# Side-chain swaps in a minibinder against a cyanobacterial NUDIX hydrolase

Target, a NUDIX hydrolase from Cyanophyceae (possibly one domain of the protein): MYQVAKAFIYQGSHLLLQLRDNNPDIYYPNYWGLFGGEIDPGETAECAIAREIEEELGWQPPDLEFLFLWEGTHPDCLTRIFAAPLTVPIHQLNLTEGQALKLFTLEETMRLPTVPDLHETLPQAVPMIKSPELQLAWKVLSEQRT

Starting 67-residue minibinder: SNYNFNSELSSEELAKILLPIAEEGMKSKNETIRRAAKSIIEAVEAGASREEITRLLKEAEQELLNQ

Folding the sequences together gives this model.
């Protein structure tokens, strides 16, 4: 079972997204995507997403919020979806992979060529960001528990 | 759309999203979850405050932890 952590990073009314390298040897080259990666053995999901964001952006996210589990289309992969506020100006970030960082409104994001984990989770993630009532309701009323 | 991550959902927006979650909870095999879901549906229909909804959810969470 592969376990992955991914994060929606937001600022104001915008999402921070990464343009993936235009490399034919990777999945979804030249598509916009979320930040994150594989959770190491013995590592918590919270530690993994913080580590991945620091590696990818040179920034330690403050208030990581777990939102929900997403199984996607691959039966051996379970993804933990997080959110975090971007608390620094975008120009202070140090992009270590990918072509670009950019802030997009929700409407702009829905028009981009995006990796499936982004566009498939966006409808559920958006209302849950900064809604403690919905986060708690999902935790309590859903049969999907971590 | 003009969604703003810095703005809280209105009570009406919250109710619209919360109600389907609670309706799915009514199908749970867990009696505590079904009871909590029913309480949430009734509270939303009665126009309960965000604080009351949170209180109901926290009570249900505590009951689940005690199982």
């Amino acid at each position: 079972m592969y376990q992955v952590a991914k994060a929606f990073i937001y600022q104001g009314s915008h999402l921070l997204l990464q343009l993936r390298d235009n490399n034919p040897d990777i999945y979804y080259p030249n598509y916009w995507g979320l930040f994150g990666g594989e959770i190491d053995p013995g590592e918590t999901a919270e530690c993994a997403i913080a580590r991945e964001i620091e590696e990818e952006l040179g920034w330690q996210p403050p208030d990581l919020e777990f939102l929900f589990l997403w199984e996607g289309t691959h039966p051996d992969c379970l993804t933990r979806i997080f959110a975090a506020p971007l608390t620094v100006p975008i120009h202070q970030l140090n992009l270590t992979e990918g072509q670009a960082l950019k802030l997009f409104t929700l409407e702009e994001t829905m028009r981009l060529p995006t990796v499936p984990d982004l566009h498939e989770t966006l409808p559920q993630a958006v209302p849950m960001i900064k809604s403690p009532e919905l986060q708690l309701a999902w935790k309590v009323l859903s049969e999907q528990r971590t | 759309s003009n969604y703003n991550f810095n703005s809280e959902l209105s009570s009406e927006e919250l109710a619209k999203i919360l109600l389907p979650i609670a309706e799915e909870g009514m199908k749970s095999k867990n009696e505590t979850i079904r009871r909590a879901a029913k309480s949430i549906i009734e509270a939303v229909e009665a126009g309960a405050s965000r604080e009351e909804i949170t209180r109901l959810l926290k009570e249900a969470e505590q009951e689940l932890l005690n199982q």

The site centered on the target's C-terminal helical region, where nonpolar L134, L136, A137, W138, V140 and L141 lay among charged E133, K139 and E143. The binder's helices covered this surface, while its N-terminal loop reached target V126, I129 and the strand-and-loop segment from Y10 to L15.

All structures and outcomes here were computed, and none was measured in the laboratory. Each variant was compared with the template, the best design up to that point, and its swaps were discarded unless it became the new template.

## 1. R50L

Binder R50, in helix 3, formed a salt bridge with target E133. The leucine variant scored far below the template and could not be placed reliably on the target. Leucine cannot pair with a carboxylate, so loss of the charge pair was the likely cause.

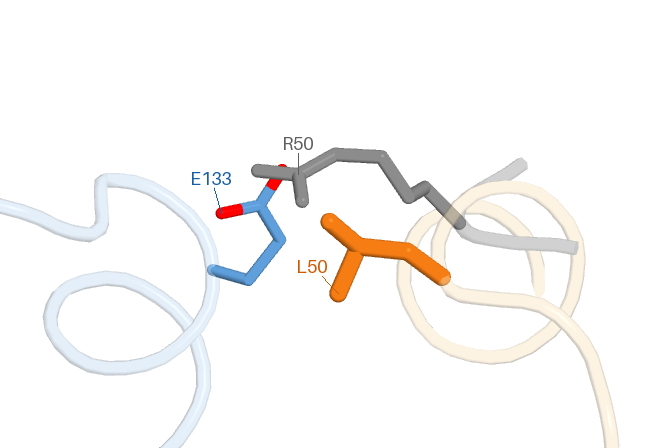
R50L beside target E133, with the old side chain in gray, the new one in orange and the target residue in blue. The close-ups each come from a single predicted structure, whose polar contacts are dashed; a bond that most other predictions lack is treated as absent in the text.

## 2. Y3K/L18Y

Binder loop residue Y3 lay against target V126 and hydrogen-bonded to its backbone, while L18 in helix 1 touched target L134. The pair was predicted to impair binding severely. No dependable binding mode emerged. Altered loop contacts or crowding by the new tyrosine could have been responsible.

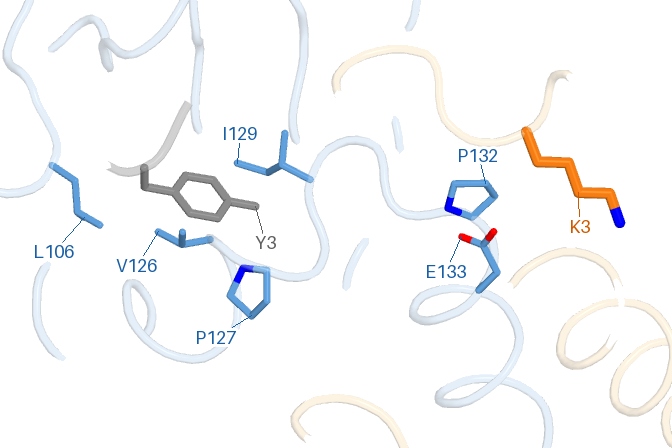
Y3K overlaid on the template's pose, near target L106, V126 and P127.

## 3. I21Y

In binder helix 1, I21 rested against target W138 and L141. Tyrosine was computed to be unfavorable, and the complex became uncertain. Its larger, hydroxyl-bearing ring may have fitted this nonpolar patch poorly.

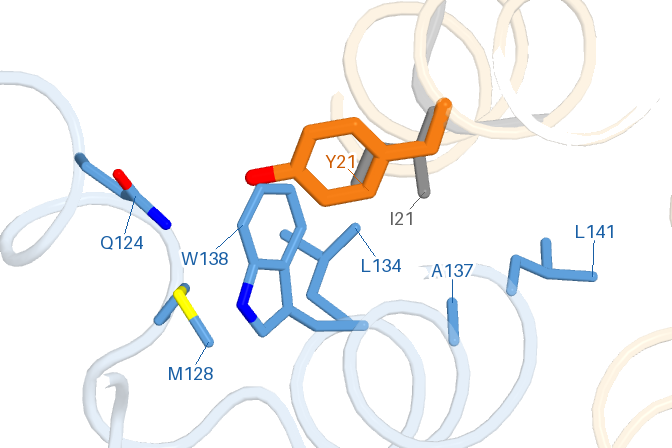
I21Y superimposed on the template's pose, with target A137, W138 and L141.

## 4. Y3L

This swap changed only binder Y3, the hydrogen-bond partner of the target V126 backbone. The modelled interaction got weaker, with no well-defined placement. Leucine's side chain cannot make that bond, which may have helped hold the loop in this particular template.

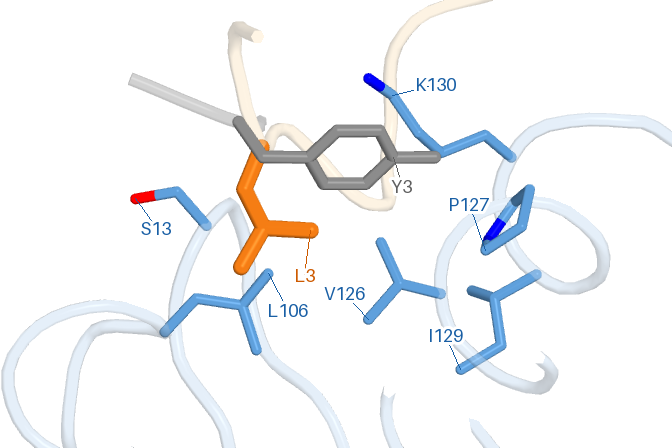
Y3L near target S13, L106 and V126.

## 5. S1D/L64N

Binder S1, at the N-terminus, grazed target E107, and L64 in helix 3 contacted target V140. The variant scored below the template, and its contacts were unresolved. An acid near target E107 and a polar amide against target V140 were both plausible liabilities.

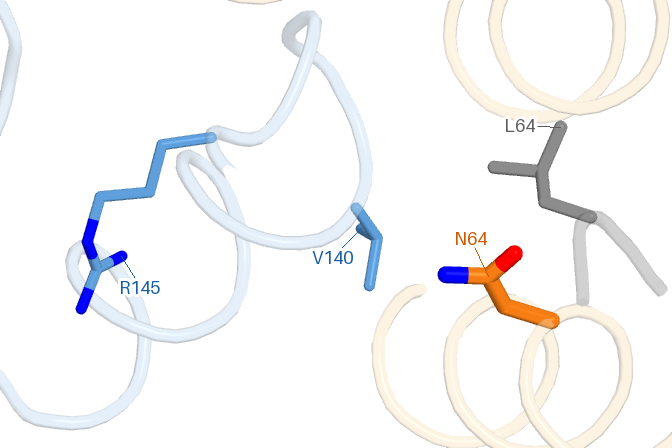
L64N with target V140 and R145.

## 6. L9E/A37R

Binder loop residue L9 lightly touched target P127, S131 and L134, and A37 in helix 2 just reached target L141. Together the swaps were predicted to be highly damaging. No reliable complex was obtained. Each brought a charge toward largely nonpolar surface, where shedding water would probably be costly.

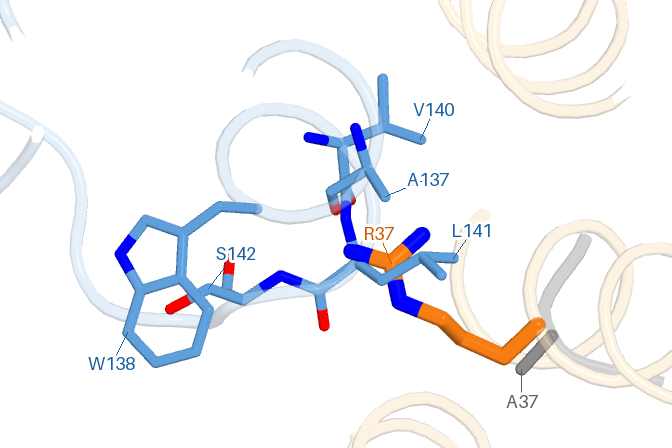
A37R overlaid on the template's pose, near target W138, V140 and L141.

## 7. N4T

N4, in the binder's N-terminal loop, made marginal contact with target G12 and S13. Threonine was computed to be roughly neutral, and the template was kept. T4 gained a backbone hydrogen bond to target K130, but binder F5 lost its packing with target Y10 and G12 and its backbone bond to G12. These changes may have offset each other.

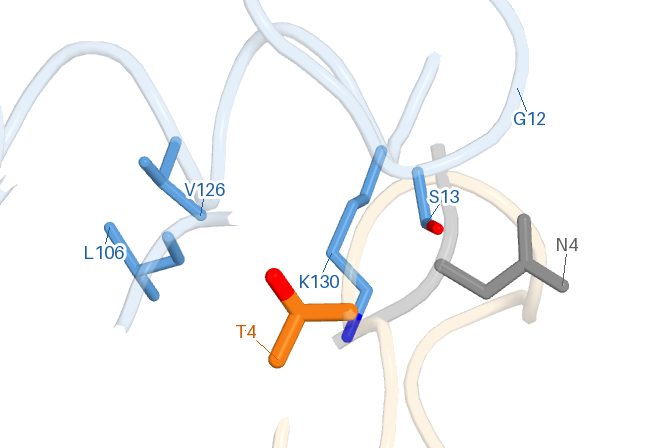
N4T beside target G12, S13 and K130.

## 8. A22L

Binder A22, in helix 1, brushed target L141. With leucine, the modelled interaction got much weaker and the binder's position became uncertain. The original contact explained little, although there may have been no room for a larger side chain.

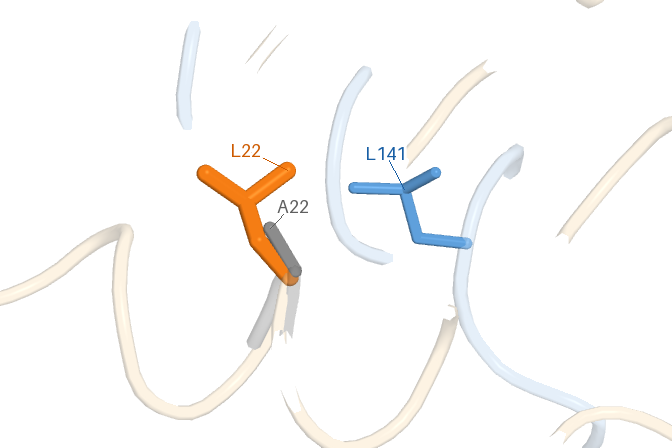
A22L superimposed on the template's pose, beside target L141.

## 9. N4L/L64Y

Binder N4 skimmed target G12 and S13, while L64, near the opposite end of the binder chain, met target V140. This combination scored far below the template. It gave no trustworthy geometry, and the effect of a more hydrophobic loop could not be separated from that of a bulky ring on helix 3.

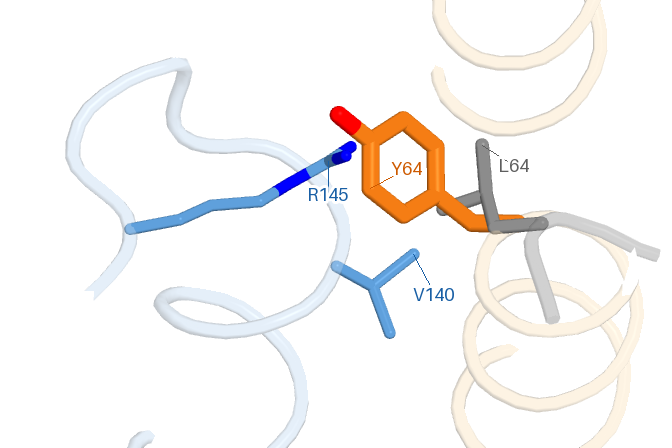
L64Y overlaid on the template's pose, with target V140 and R145.

## 10. F5M/L9Q

Binder F5 nestled among target Y10, G12, S13, H14, L15, V126 and I129, sharing a backbone hydrogen bond with G12. Binder L9 grazed target P127, S131 and L134. The swaps were predicted to impair binding, and the new contacts were uncertain. Losing the broad aromatic ring may have loosened the loop, although the polar glutamine could also have contributed.

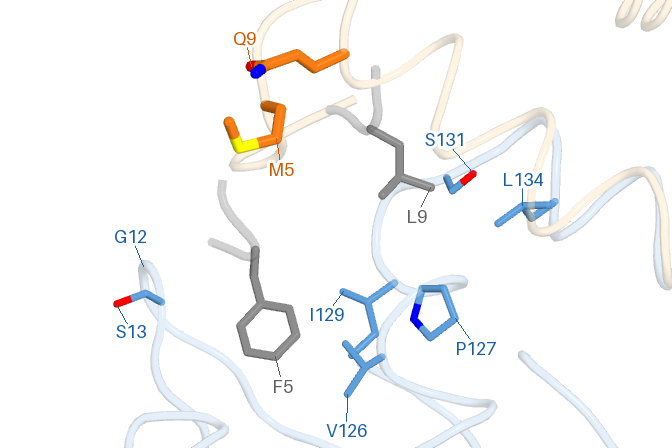
F5M/L9Q superimposed on the template's pose, near target G12, V126, P127 and I129.

## 11. I17H

I17, in binder helix 1, contacted target P127 and L134. Histidine was predicted to improve binding, and this variant became the template. H17 kept the same partners, binder I21 gained contact with target A137, and binder F5 lost its packing against target G12. The flat imidazole may have let helix 1 settle more favorably, though the contacts offered no clear explanation.

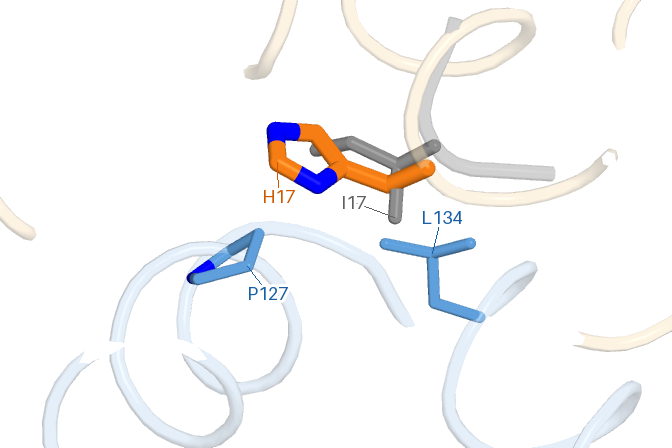
I17H against target P127 and L134.

## 12. N4D/L57I

Binder N4 lay at the fringe of target G12, S13 and K130, and L57 in helix 3 covered target L136, A137, V140 and L141. The variant scored above the template, so both swaps were carried forward. D4 remained peripheral. I57 kept its other partners but released target L141, which binder I40 now contacted. Either this repacking or attraction between the aspartate and target K130 could have helped.

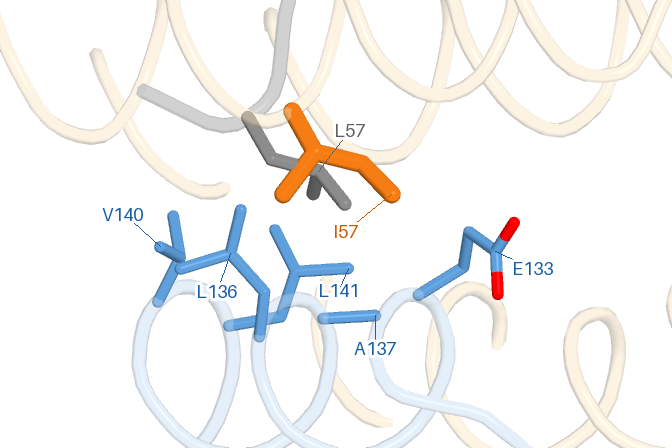
L57I among target L136, A137, V140 and L141.

## 13. E8H/I57Y

Binder loop residue E8 scarcely reached target K130, whereas binder I57 sat against target L136, A137 and V140. The pair was computed to be strongly unfavorable, leaving no credible placement. Tyrosine may have overfilled the space between the helices, and removing an acid near the target lysine may also have mattered.

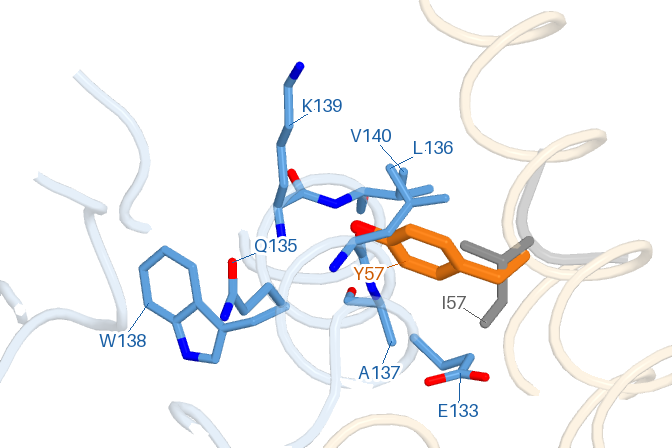
I57Y overlaid on the template's pose, with target L136, A137 and V140.

## 14. E61M

In binder helix 3, E61 formed a salt bridge with target K139 and touched target V140. Methionine was predicted to be damaging. M61 preserved the V140 contact but lost the bridge, suggesting that nonpolar packing did not make up for the missing charge.

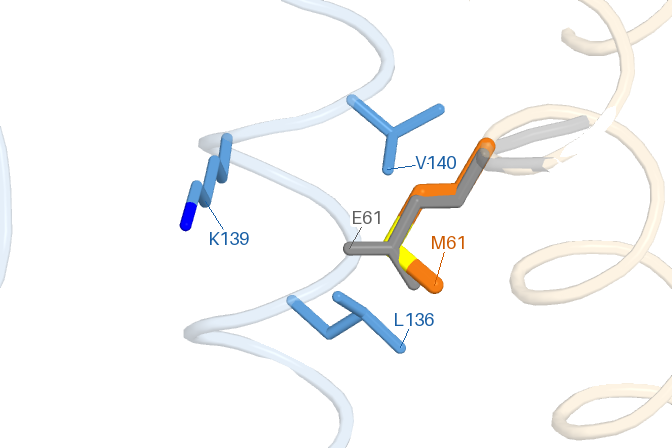
E61M near target L136, K139 and V140.

## 15. R50E

This swap reversed the charge of binder R50, still paired with target E133. The modelled interaction got weaker. E50 made no persistent target contact, and binder L64 lost touch with target V140. As with R50L, the missing salt bridge was the likely cause, here possibly with repulsion between the acids.

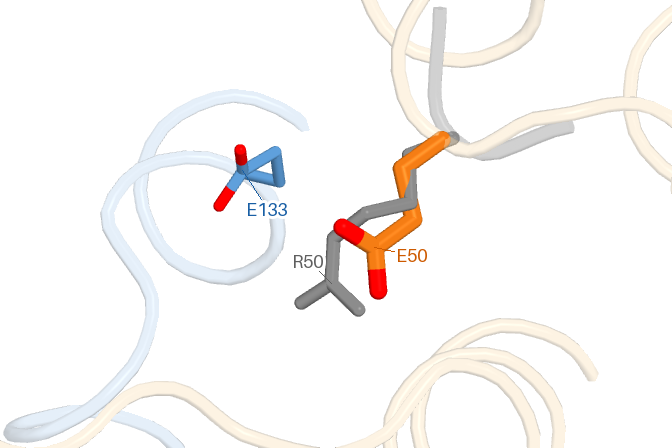
R50E beside target E133.

## 16. N2D/I57S

Binder loop residue N2 made a backbone hydrogen bond to target K130, and binder I57 contacted target L136, A137 and V140. The variant scored far below the template, with no settled binding mode. Small, polar serine probably left this patch poorly covered, but its effect was not isolated from that of N2D.

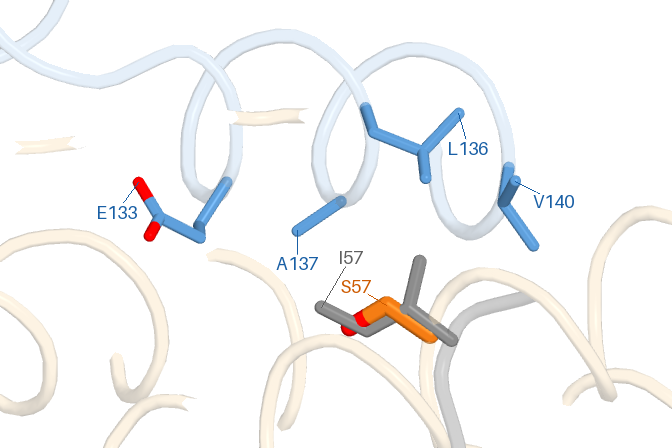
I57S superimposed on the template's pose, near target L136, A137 and V140.

## 17. Y3F/L9A

In this template's N-terminal loop, Y3 rested on target L106, and L9 on target P127, K130 and S131. Trimming both side chains was predicted to impair binding greatly. The resulting interface was uncertain. Alanine's shorter reach offered one explanation, and loss of the tyrosine hydroxyl another.

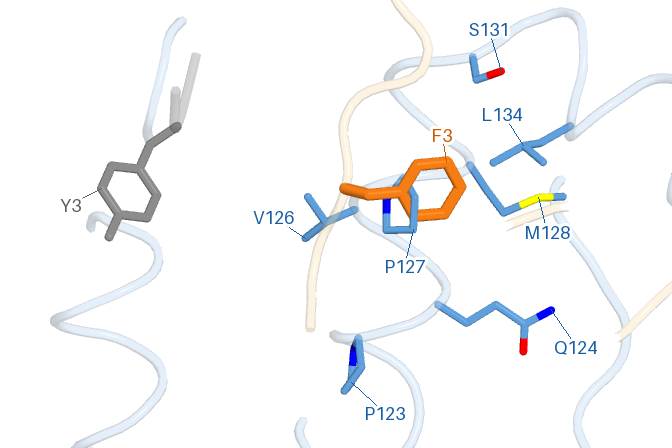
Y3F overlaid on the template's pose, near target V126, P127 and S131.

## 18. K29T

K29, in the loop between binder helices 1 and 2, made a backbone hydrogen bond to target E143. Threonine was computed to be highly unfavorable and yielded no reliable complex. A backbone bond alone did not explain this, but β-branching may have distorted the loop, or the positive charge may have been useful near the target glutamate.

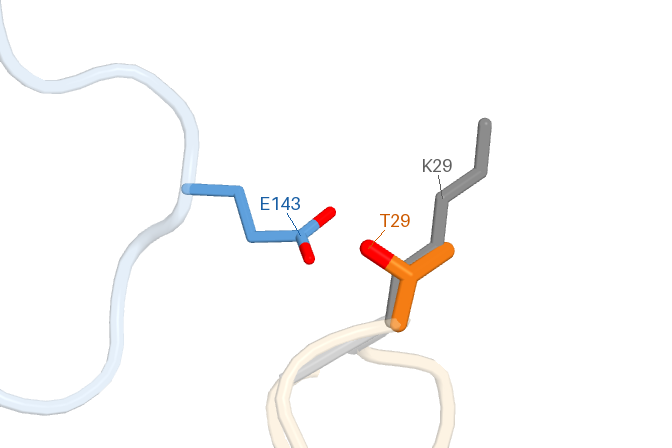
K29T superimposed on the template's pose, beside target E143.

## 19. Y3S/S28A

Binder Y3 contacted target L106, while S28, in the loop after binder helix 1, touched and hydrogen-bonded to target E143. The pair was predicted to be advantageous and was retained. S3 only grazed target S13. A28 still lay against target E143 without the hydrogen bond, and binder N30 gained a backbone bond to that glutamate. This exchange may have suited the loop, and Y3 may have become easier to replace once it no longer bonded to target V126. Neither swap was tested alone.

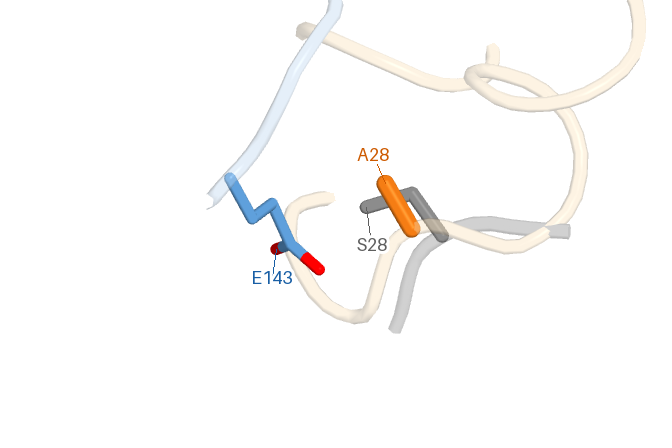
S28A next to target E143.

## Final design and preferences of the target

The best design combined Y3S/N4D/I17H/S28A/L57I. It scored far above the starting design, and its interface was predicted with confidence.

Final sequence: SNSDFNSELSSEELAKHLLPIAEEGMKAKNETIRRAAKSIIEAVEAGASREEITRLIKEAEQELLNQ

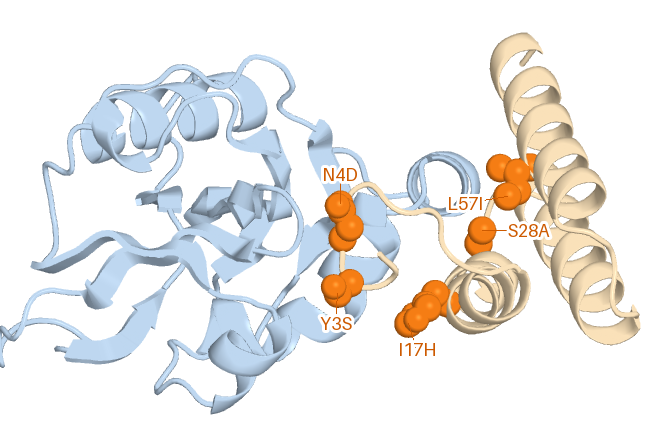
The whole final complex, with the target in pale blue, the binder in pale orange and side chains that differ from the start as orange spheres.

The predictions favored an aliphatic core of binder L14, L18, I21, I33, I40, I57 and L64 over the nonpolar target residues from L134 to L141, with binder H17 against target P127 and L134. The binder's N-terminal loop kept aromatic F5 near target Y10, L15, V126 and I129, and nonpolar L9 on target P127, although these positions were changed only in paired swaps.

Around this core, the models favored a positive side chain at binder position 50, facing target E133. Glutamate was preferred to methionine at binder position 61, although its bridge to target K139 was absent from the final model. Target E143 was best met by backbone hydrogen bonds from binder K29 and N30, beside a small A28.

The predictions argued against extra bulk at binder positions 21 and 22, threonine at 29, and removal of the charge at 50. Less directly, paired swaps cautioned against tyrosine at 18, 57 or 64, small polar residues at 57 or 64, and new charges at 9 or 37, next to the target's nonpolar surface.